# A minibinder against a MarR family regulator

The target, a MarR family winged helix-turn-helix transcriptional regulator from Bacillota: MANIIPSGQLIKLLHDRLEKQANNTLRGKDLTMMQISVLMELQKAEQKQRSMKELERKFCVAQSTVAGIISRLEQKGFVEAFGDASDKRIKLVHITPDGEACCREAAGYMAEAEQMLLHGFSEDEKTIFNQLLARAAKNMK

The starting minibinder, 67 residues long: SEIYFGITREELESPIAQMVRTMRVIFKDDPKAIAELDKLLKNADPNDPAFIYFDLYSLFQKLLEEQ

Here is the predicted structure of the unmutated complex.
Amino acid sequence: MANIIPSGQLIKLLHDRLEKQANNTLRGKDLTMMQISVLMELQKAEQKQRSMKELERKFCVAQSTVAGIISRLEQKGFVEAFGDASDKRIKLVHITPDGEACCREAAGYMAEAEQMLLHGFSEDEKTIFNQLLARAAKNMK
Amino acid sequence: SEIYFGITREELESPIAQMVRTMRVIFKDDPKAIAELDKLLKNADPNDPAFIYFDLYSLFQKLLEEQ
Repeated sequence: MANIIPSGQLIKLLHDRLEKQANNTLRGKDLTMMQISVLMELQKAEQKQRSMKELERKFCVAQSTVAGIISRLEQKGFVEAFGDASDKRIKLVHITPDGEACCREAAGYMAEAEQMLLHGFSEDEKTIFNQLLARAAKNMK
Repeated sequence: SEIYFGITREELESPIAQMVRTMRVIFKDDPKAIAELDKLLKNADPNDPAFIYFDLYSLFQKLLEEQ
């Protein structure tokens, strides 16, 4: 009973360390989490594309915010913006092969972070750890 | 098959398997959730494990939020 650190403090410590690691990785690649999130939405979308308006709704952000994100991604060669063939007023965004490669790199660092977090855990420990975390998260709903 | 973050495509097979195992345990009594997982895996492109990983991640987050 003595020297037990409350679980909430441990969870906050883990969150802060995981967030710091992700931010350091993305800064080194000149990327933001929002830019990755947009690429992932496009990658899973039908025909690998979305309209600007669909992205505004998905991410609950203003049109100017989405336009800025798309402009930065286009400068990097990760997306292409164009007018819809049947209605040029509709702006479409398509992910490029380089954008998909960027997503694959992001998957790698997410998997590496999980492996670092669970380093030295047995397979049973990994399962019960994640099961208990999920149960705790449900309790805080 | 080199990934800039130090993990190759082949190395994603173990993290994918771990995530699927975790989801089956957590949602074992939720047949709808298990059906969504099974559908995702049936439609997955085995040559593109990074996108399998992200699709699993997204589904897991959705199912946790729906609990």

The site was largely helical. The binder's helix 3 covered a nonpolar patch formed by target Met40, Cys103, Ala107 and Met110, with Arg104 at its edge. Helix 1 ran past target Ala111 and along the stretch from Glu123 to Ala134, while the N-terminal loop lay near target Gly108.

All structures were predicted, and changes in binding came from a computational model that scored them, not from measurement. Below, mutated residues belong to the binder and their contact partners to the target. Each design was compared with its parent, the best design up to that point.

## The N-terminal loop and helix 3

The first design carried F5G+S58D. Phe5 had rested against target Thr25, Lys29, Glu105, Gly108 and Tyr109, while Ser58 had only grazed Lys44. The pair was predicted to be beneficial, and this design became the parent. Gly5 kept little contact, but Asp58 formed a salt bridge with Lys44, and binder Phe51 reached Met40. Either the charge pair or a less crowded loop could have accounted for the gain.

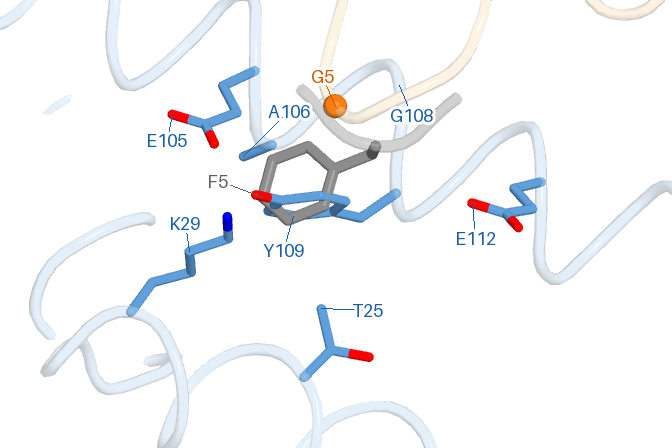
F5G near target Thr25, Lys29, Glu105 and Tyr109, with the old side chain gray, the new residue orange and the target blue. In every panel, a dashed line is a polar contact in that particular model; some don't hold up in repeat predictions, and the text doesn't count them.

F51V+E65K altered both ends of helix 3. Phe51 had contacted target Met40, Gln43, Glu100, Cys103 and Arg104, and Glu65 had shared a backbone hydrogen bond with Lys141. The design was far inferior by the score. It could not be placed reliably on the target, so no contacts were available to explain the loss.

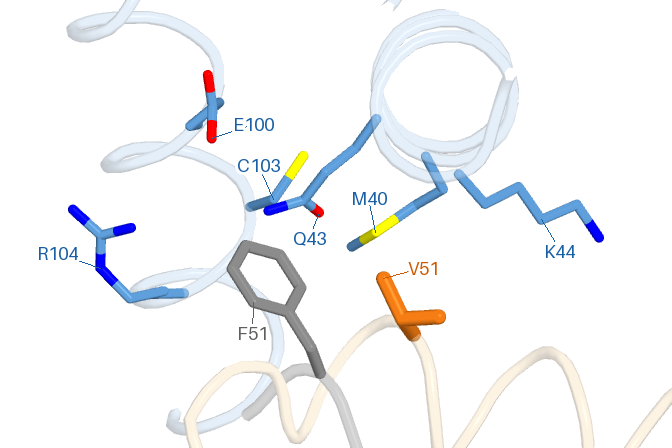
F51V among target Met40, Gln43, Cys103 and Arg104.

## Helix 1 and its surroundings

In R21E+I26V, the outgoing arginine had paired with target Glu123, and the isoleucine had lain against Gln131 and Ala134. The mutations were predicted to be neutral and were not kept. Glu21 lost the salt bridge, whereas Val26 retained Ala134 and added a backbone hydrogen bond to Lys138. New packing by binder Ile3, Leu12 and Phe60 may have offset the losses.

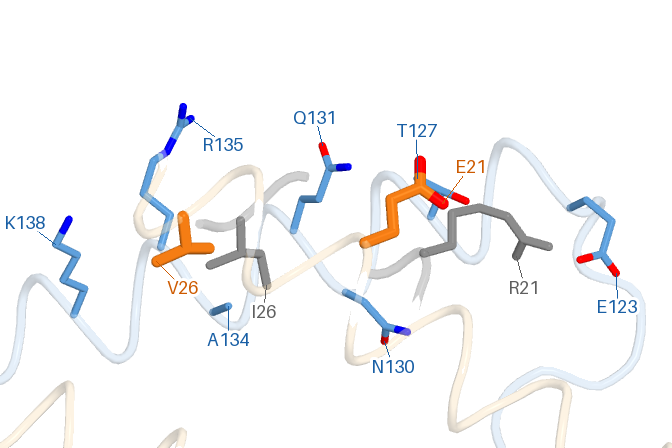
R21E+I26V with target Glu123, Gln131, Ala134 and Lys138.

Y4F+Q18N removed the hydroxyl from Tyr4, which had leaned on target Arg104, and shortened Gln18, which had brushed Glu114, Leu118, Lys126 and Asn130. The modelled interaction hardly changed, and the parent stayed. Phe4 only skimmed Glu105 and Tyr109 while Asn18 settled against Lys126, plausibly an even exchange.

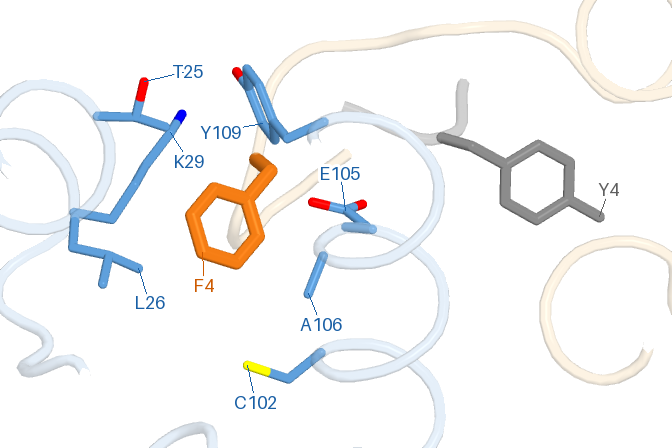
Y4F near target Glu105 and Tyr109, with the old binder overlaid on the new pose.

Next came T22N+I26W, where Thr22 had touched target Asn130 and Ile26 had met Gln131 and Ala134. The modelled interaction became much weaker, and no dependable binding arrangement emerged. Tryptophan may have been too bulky to sit between the helices, although its effect could not be separated from that of Asn22.

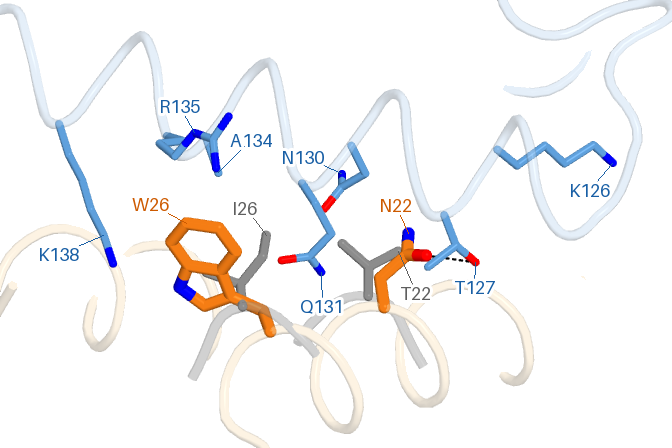
T22N+I26W beside target Asn130, Gln131 and Ala134.

P15V+D58S replaced a proline that had touched target Ala111 and the aspartate that had paired with Lys44. Far superior by the score, this design became the parent. Val15 spread across Ala111, Glu114 and Gln115, binder Gln18 gained a hydrogen bond to Thr127, and Ser58 made no lasting contact. The salt bridge from position 58 was evidently dispensable. Valine probably helped through broader packing and by supplying the backbone NH that proline lacks, though it was never tested alone.

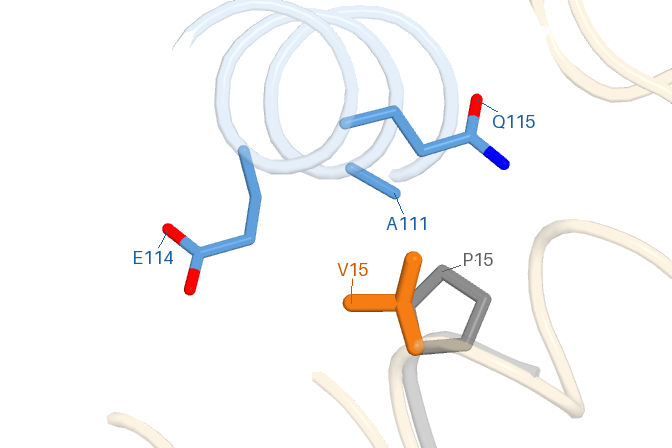
P15V against target Ala111, Glu114 and Gln115.

G5N+G6K added side chains to the loop glycines, which between them had lightly touched target Glu105, Gly108, Tyr109 and Glu112. The prediction was strongly deleterious. Neither new residue found a steady partner, and binder Tyr4 left Arg104. Glycine permits backbone angles that other residues disfavor, and the loop may have depended on that freedom.

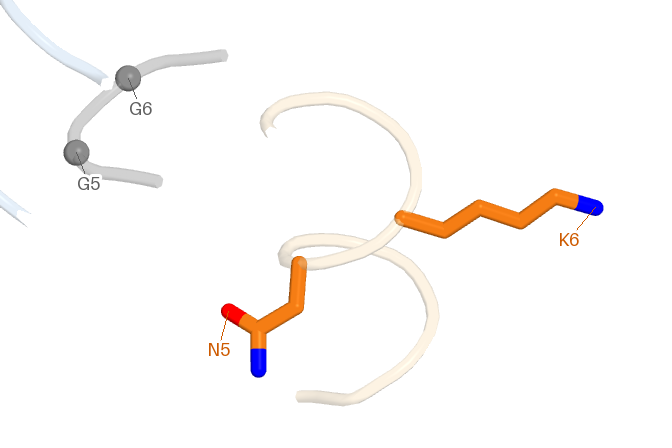
G5N+G6K, with the old binder overlaid on the new pose.

Before Q18M+R21H, Gln18 had rested on target Lys126 and hydrogen-bonded to Thr127, and Arg21 had paired with Glu123. The design was level with the parent by the score and was not adopted. Met18 lay against Glu114, Leu118 and Lys126, and His21 took over the bond to Thr127. Added nonpolar contact apparently made up for the missing salt bridge.

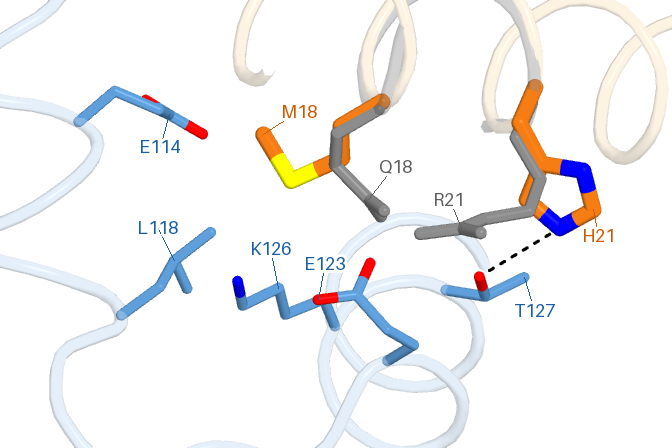
Q18M+R21H with target Leu118, Glu123, Lys126 and Thr127.

## The charged rim

Y4D+V25K placed charges where Tyr4 had met target Arg104 and Val25 had met Thr127 and Gln131. The modelled interaction weakened. Lys25 preserved the valine's partners, but Asp4 ended up close to Glu105, suggesting repulsion between the carboxylates. A neighboring arginine did not guarantee an acid a salt bridge.

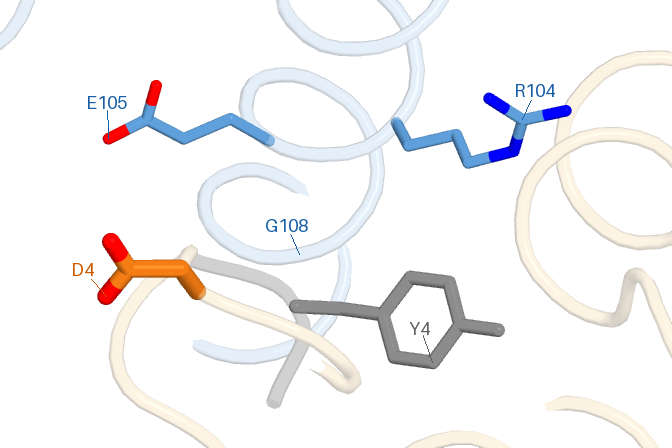
Y4D near target Arg104, Glu105 and Gly108.

D48K+Q67R made two loop residues basic. Asp48 had formed a salt bridge with target Arg104, and Gln67 had touched Lys138 and shared a backbone hydrogen bond with Lys141. The result was inferior by the score. Binder Lys48 lost the bridge and approached the target's own Lys48, while Arg67 kept only the backbone bond. Trading attraction for repulsion was a likely cause.

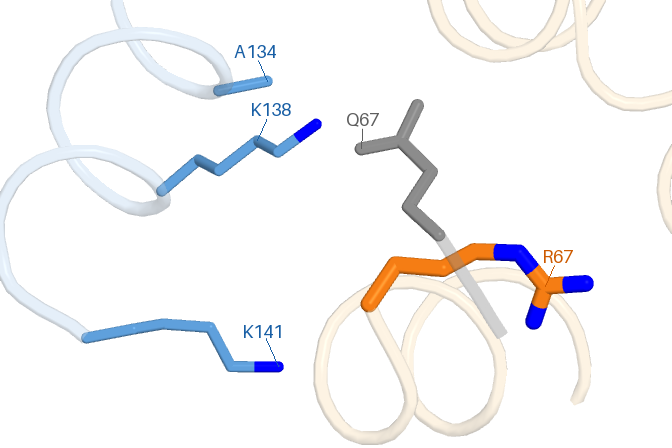
Q67R near target Ala134, Lys138 and Lys141.

## The nonpolar patch and its flanks

V25Y+F51K changed Val25, which had faced target Thr127 and Gln131, and Phe51, which had sat among Met40, Gln43, Cys103 and Arg104. The combination was predicted to be highly deleterious. Tyr25 shifted onto Gln131 and Ala134, binder Ile26 lost Gln131, and Lys51 held no stable contact. A positive charge near Arg104 was probably unwelcome, and the tyrosine may also have crowded helix 1.

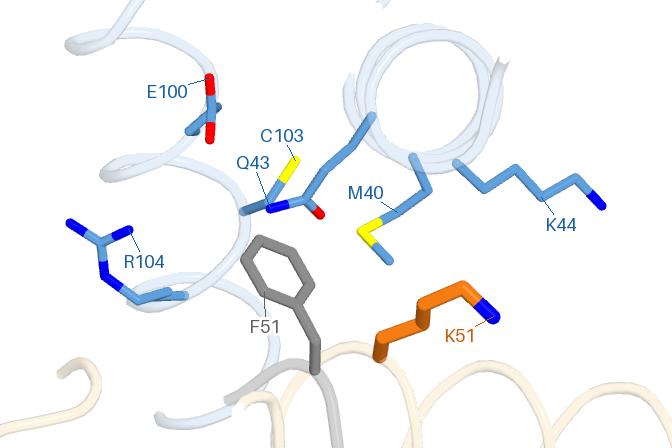
F51K with target Met40, Gln43, Lys44 and Arg104.

F51T+Y53L removed that same phenylalanine ring along with Tyr53, which had covered target Ala107 and Met110. The modelled interaction stayed about as strong, and the parent was retained. Thr51 hydrogen-bonded to Gln43 and Leu53 kept Ala107, although binder Asp48 lost its bridge to Arg104. A ring at position 51 thus appeared replaceable, perhaps because threonine offered a polar bond that valine could not.

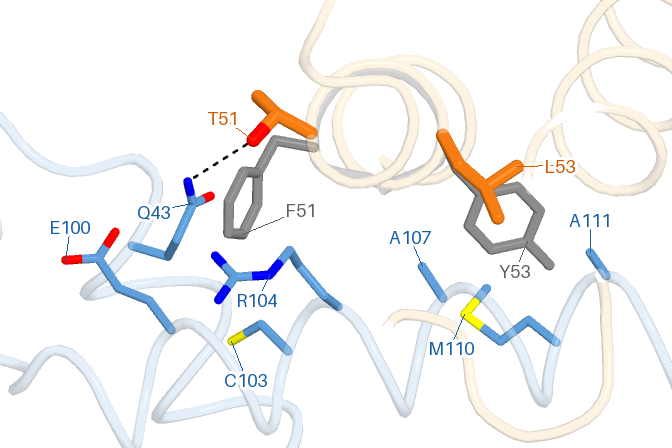
F51T+Y53L with target Gln43, Arg104, Ala107 and Met110.

In F54L+Q67E, the original Phe54 had spanned target Met40, Cys103, Ala106, Ala107 and Met110, and Gln67 had engaged Lys138 and Lys141. The predicted effect was neutral, so the parent stood. Leu54 kept all those partners except Ala106, and Glu67 retained only the backbone bond to Lys141. An aliphatic side chain seemed able to cover the patch much as the ring had.

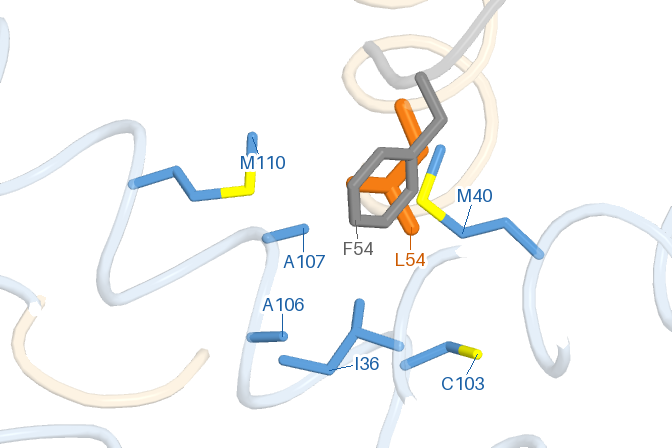
F54L among target Met40, Cys103, Ala107 and Met110.

Q18D+Y53R introduced charges at Gln18, beside target Lys126 and Thr127, and at Tyr53, over Ala107 and Met110. By the score, the design was markedly inferior. Asp18 formed a salt bridge with Lys126 but also approached Glu123, Arg53 remained on the nonpolar patch, and binder Ile7 lost Ala111. Repulsion between the acids and the cost of stripping water from arginine could both have contributed.

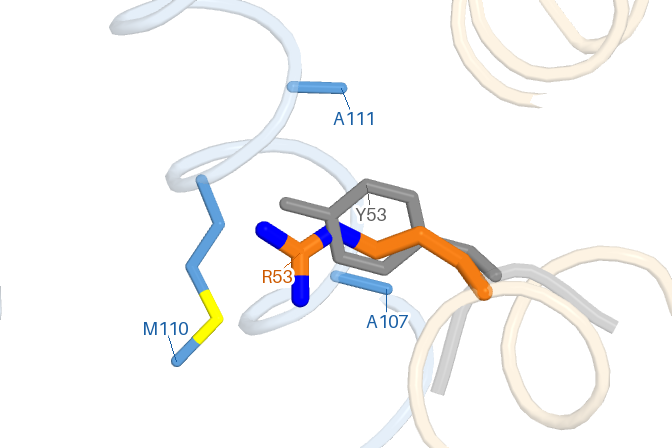
Y53R over target Ala107, Met110 and Ala111.

Y4F+I26R revisited Tyr4, on target Arg104, and Ile26, on Gln131 and Ala134. This pairing was predicted to be deleterious. Phe4 stayed on Arg104, whereas Arg26 kept only Ala134. Since Y4F had been tolerated in an earlier combination, the long, charged side chain at position 26 was the likelier cause.

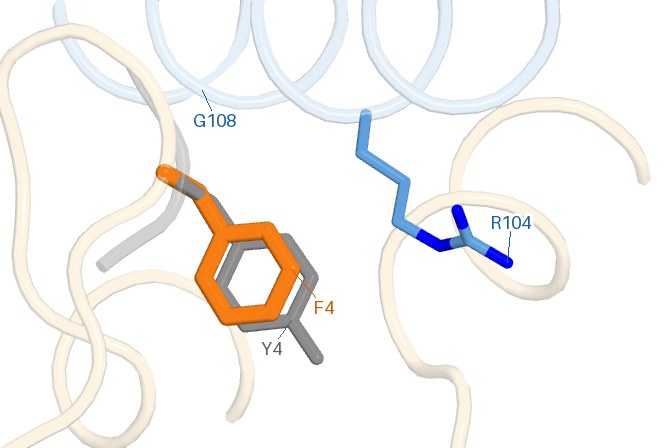
Y4F beside target Arg104 and Gly108.

G5Q+G6V substituted the glycines that had grazed the target between Glu105 and Glu112. The modelled interaction grew weaker. Gln5 had no persistent partner, Val6 only brushed Tyr109 and Glu112, and binder Tyr4 again parted from Arg104. That recurring loss suggested that side chains here changed the course of the loop.

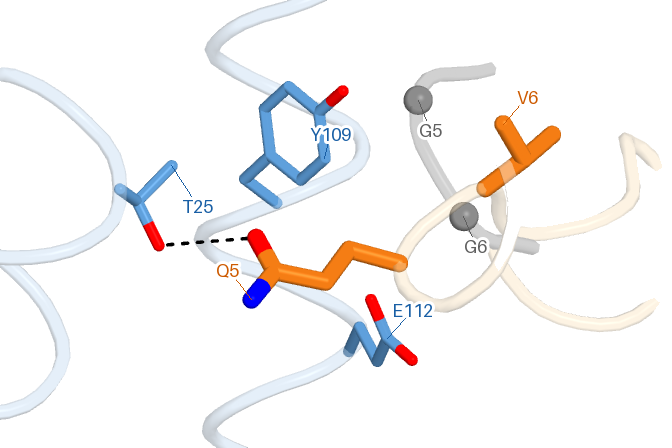
G5Q+G6V near target Thr25, Tyr109 and Glu112, with the old binder overlaid on the new pose.

D48E+F54L lengthened the acid that had paired with target Arg104 and replaced the ring that had covered Met40, Cys103, Ala106, Ala107 and Met110. The design was superior by the score, and both mutations were kept. Glu48 maintained the salt bridge, and Leu54 exchanged Ala106 for Ile36. Binder Tyr53 also reached Ala111, Tyr57 reached Met33, and Asp55 paired with Lys44, suggesting that helix 3 had seated more closely. Because F54L had been neutral alongside Q67E, the gain could not be assigned to leucine alone.

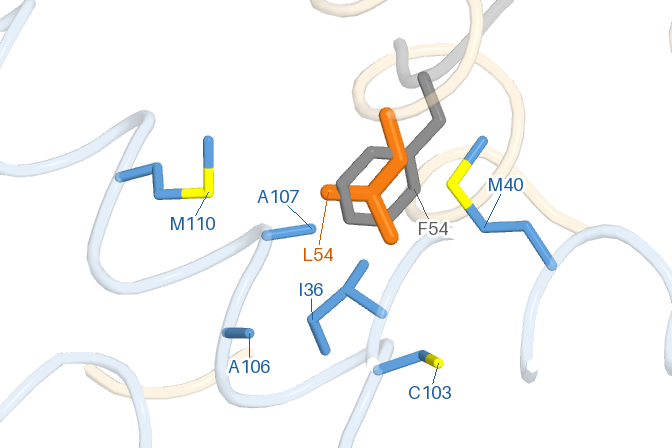
F54L with target Ile36, Met40, Cys103 and Met110.

## The interface as a whole

The best design carried F5G+P15V+D48E+F54L and was far superior to the start by the score, with a confidently predicted interface.

Its sequence: SEIYGGITREELESVIAQMVRTMRVIFKDDPKAIAELDKLLKNADPNEPAFIYLDLYSLFQKLLEEQ

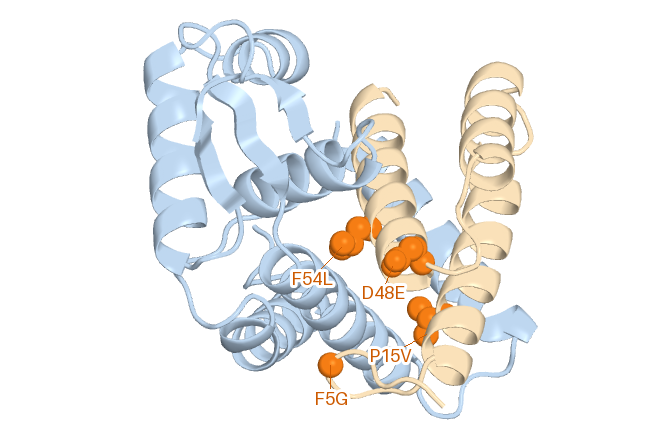
The final complex, with the target pale blue, the binder pale orange and side chains differing from the start as orange spheres.

The predictions favored nonpolar coverage of the target's Met40 and Met110 patch, with leucine or phenylalanine at binder position 54 and tyrosines at 53 and 57. Phenylalanine suited position 51, although threonine was tolerated together with Leu53. Along helix 1, they favored compact side chains: valine at 15 and 25, threonine at 22, and isoleucine or valine at 26. Positions 18 and 21 accepted several substitutions. At the rim, the preference was for an acid at 48 facing target Arg104, and for glycines at 5 and 6.

The features to avoid, each inferred from paired mutations, were acids at 4 and 18 near target glutamates, lysine at 48, positive charge at the packing positions 26, 51 and 53, much greater bulk at 25 or 26, and side chains replacing both loop glycines.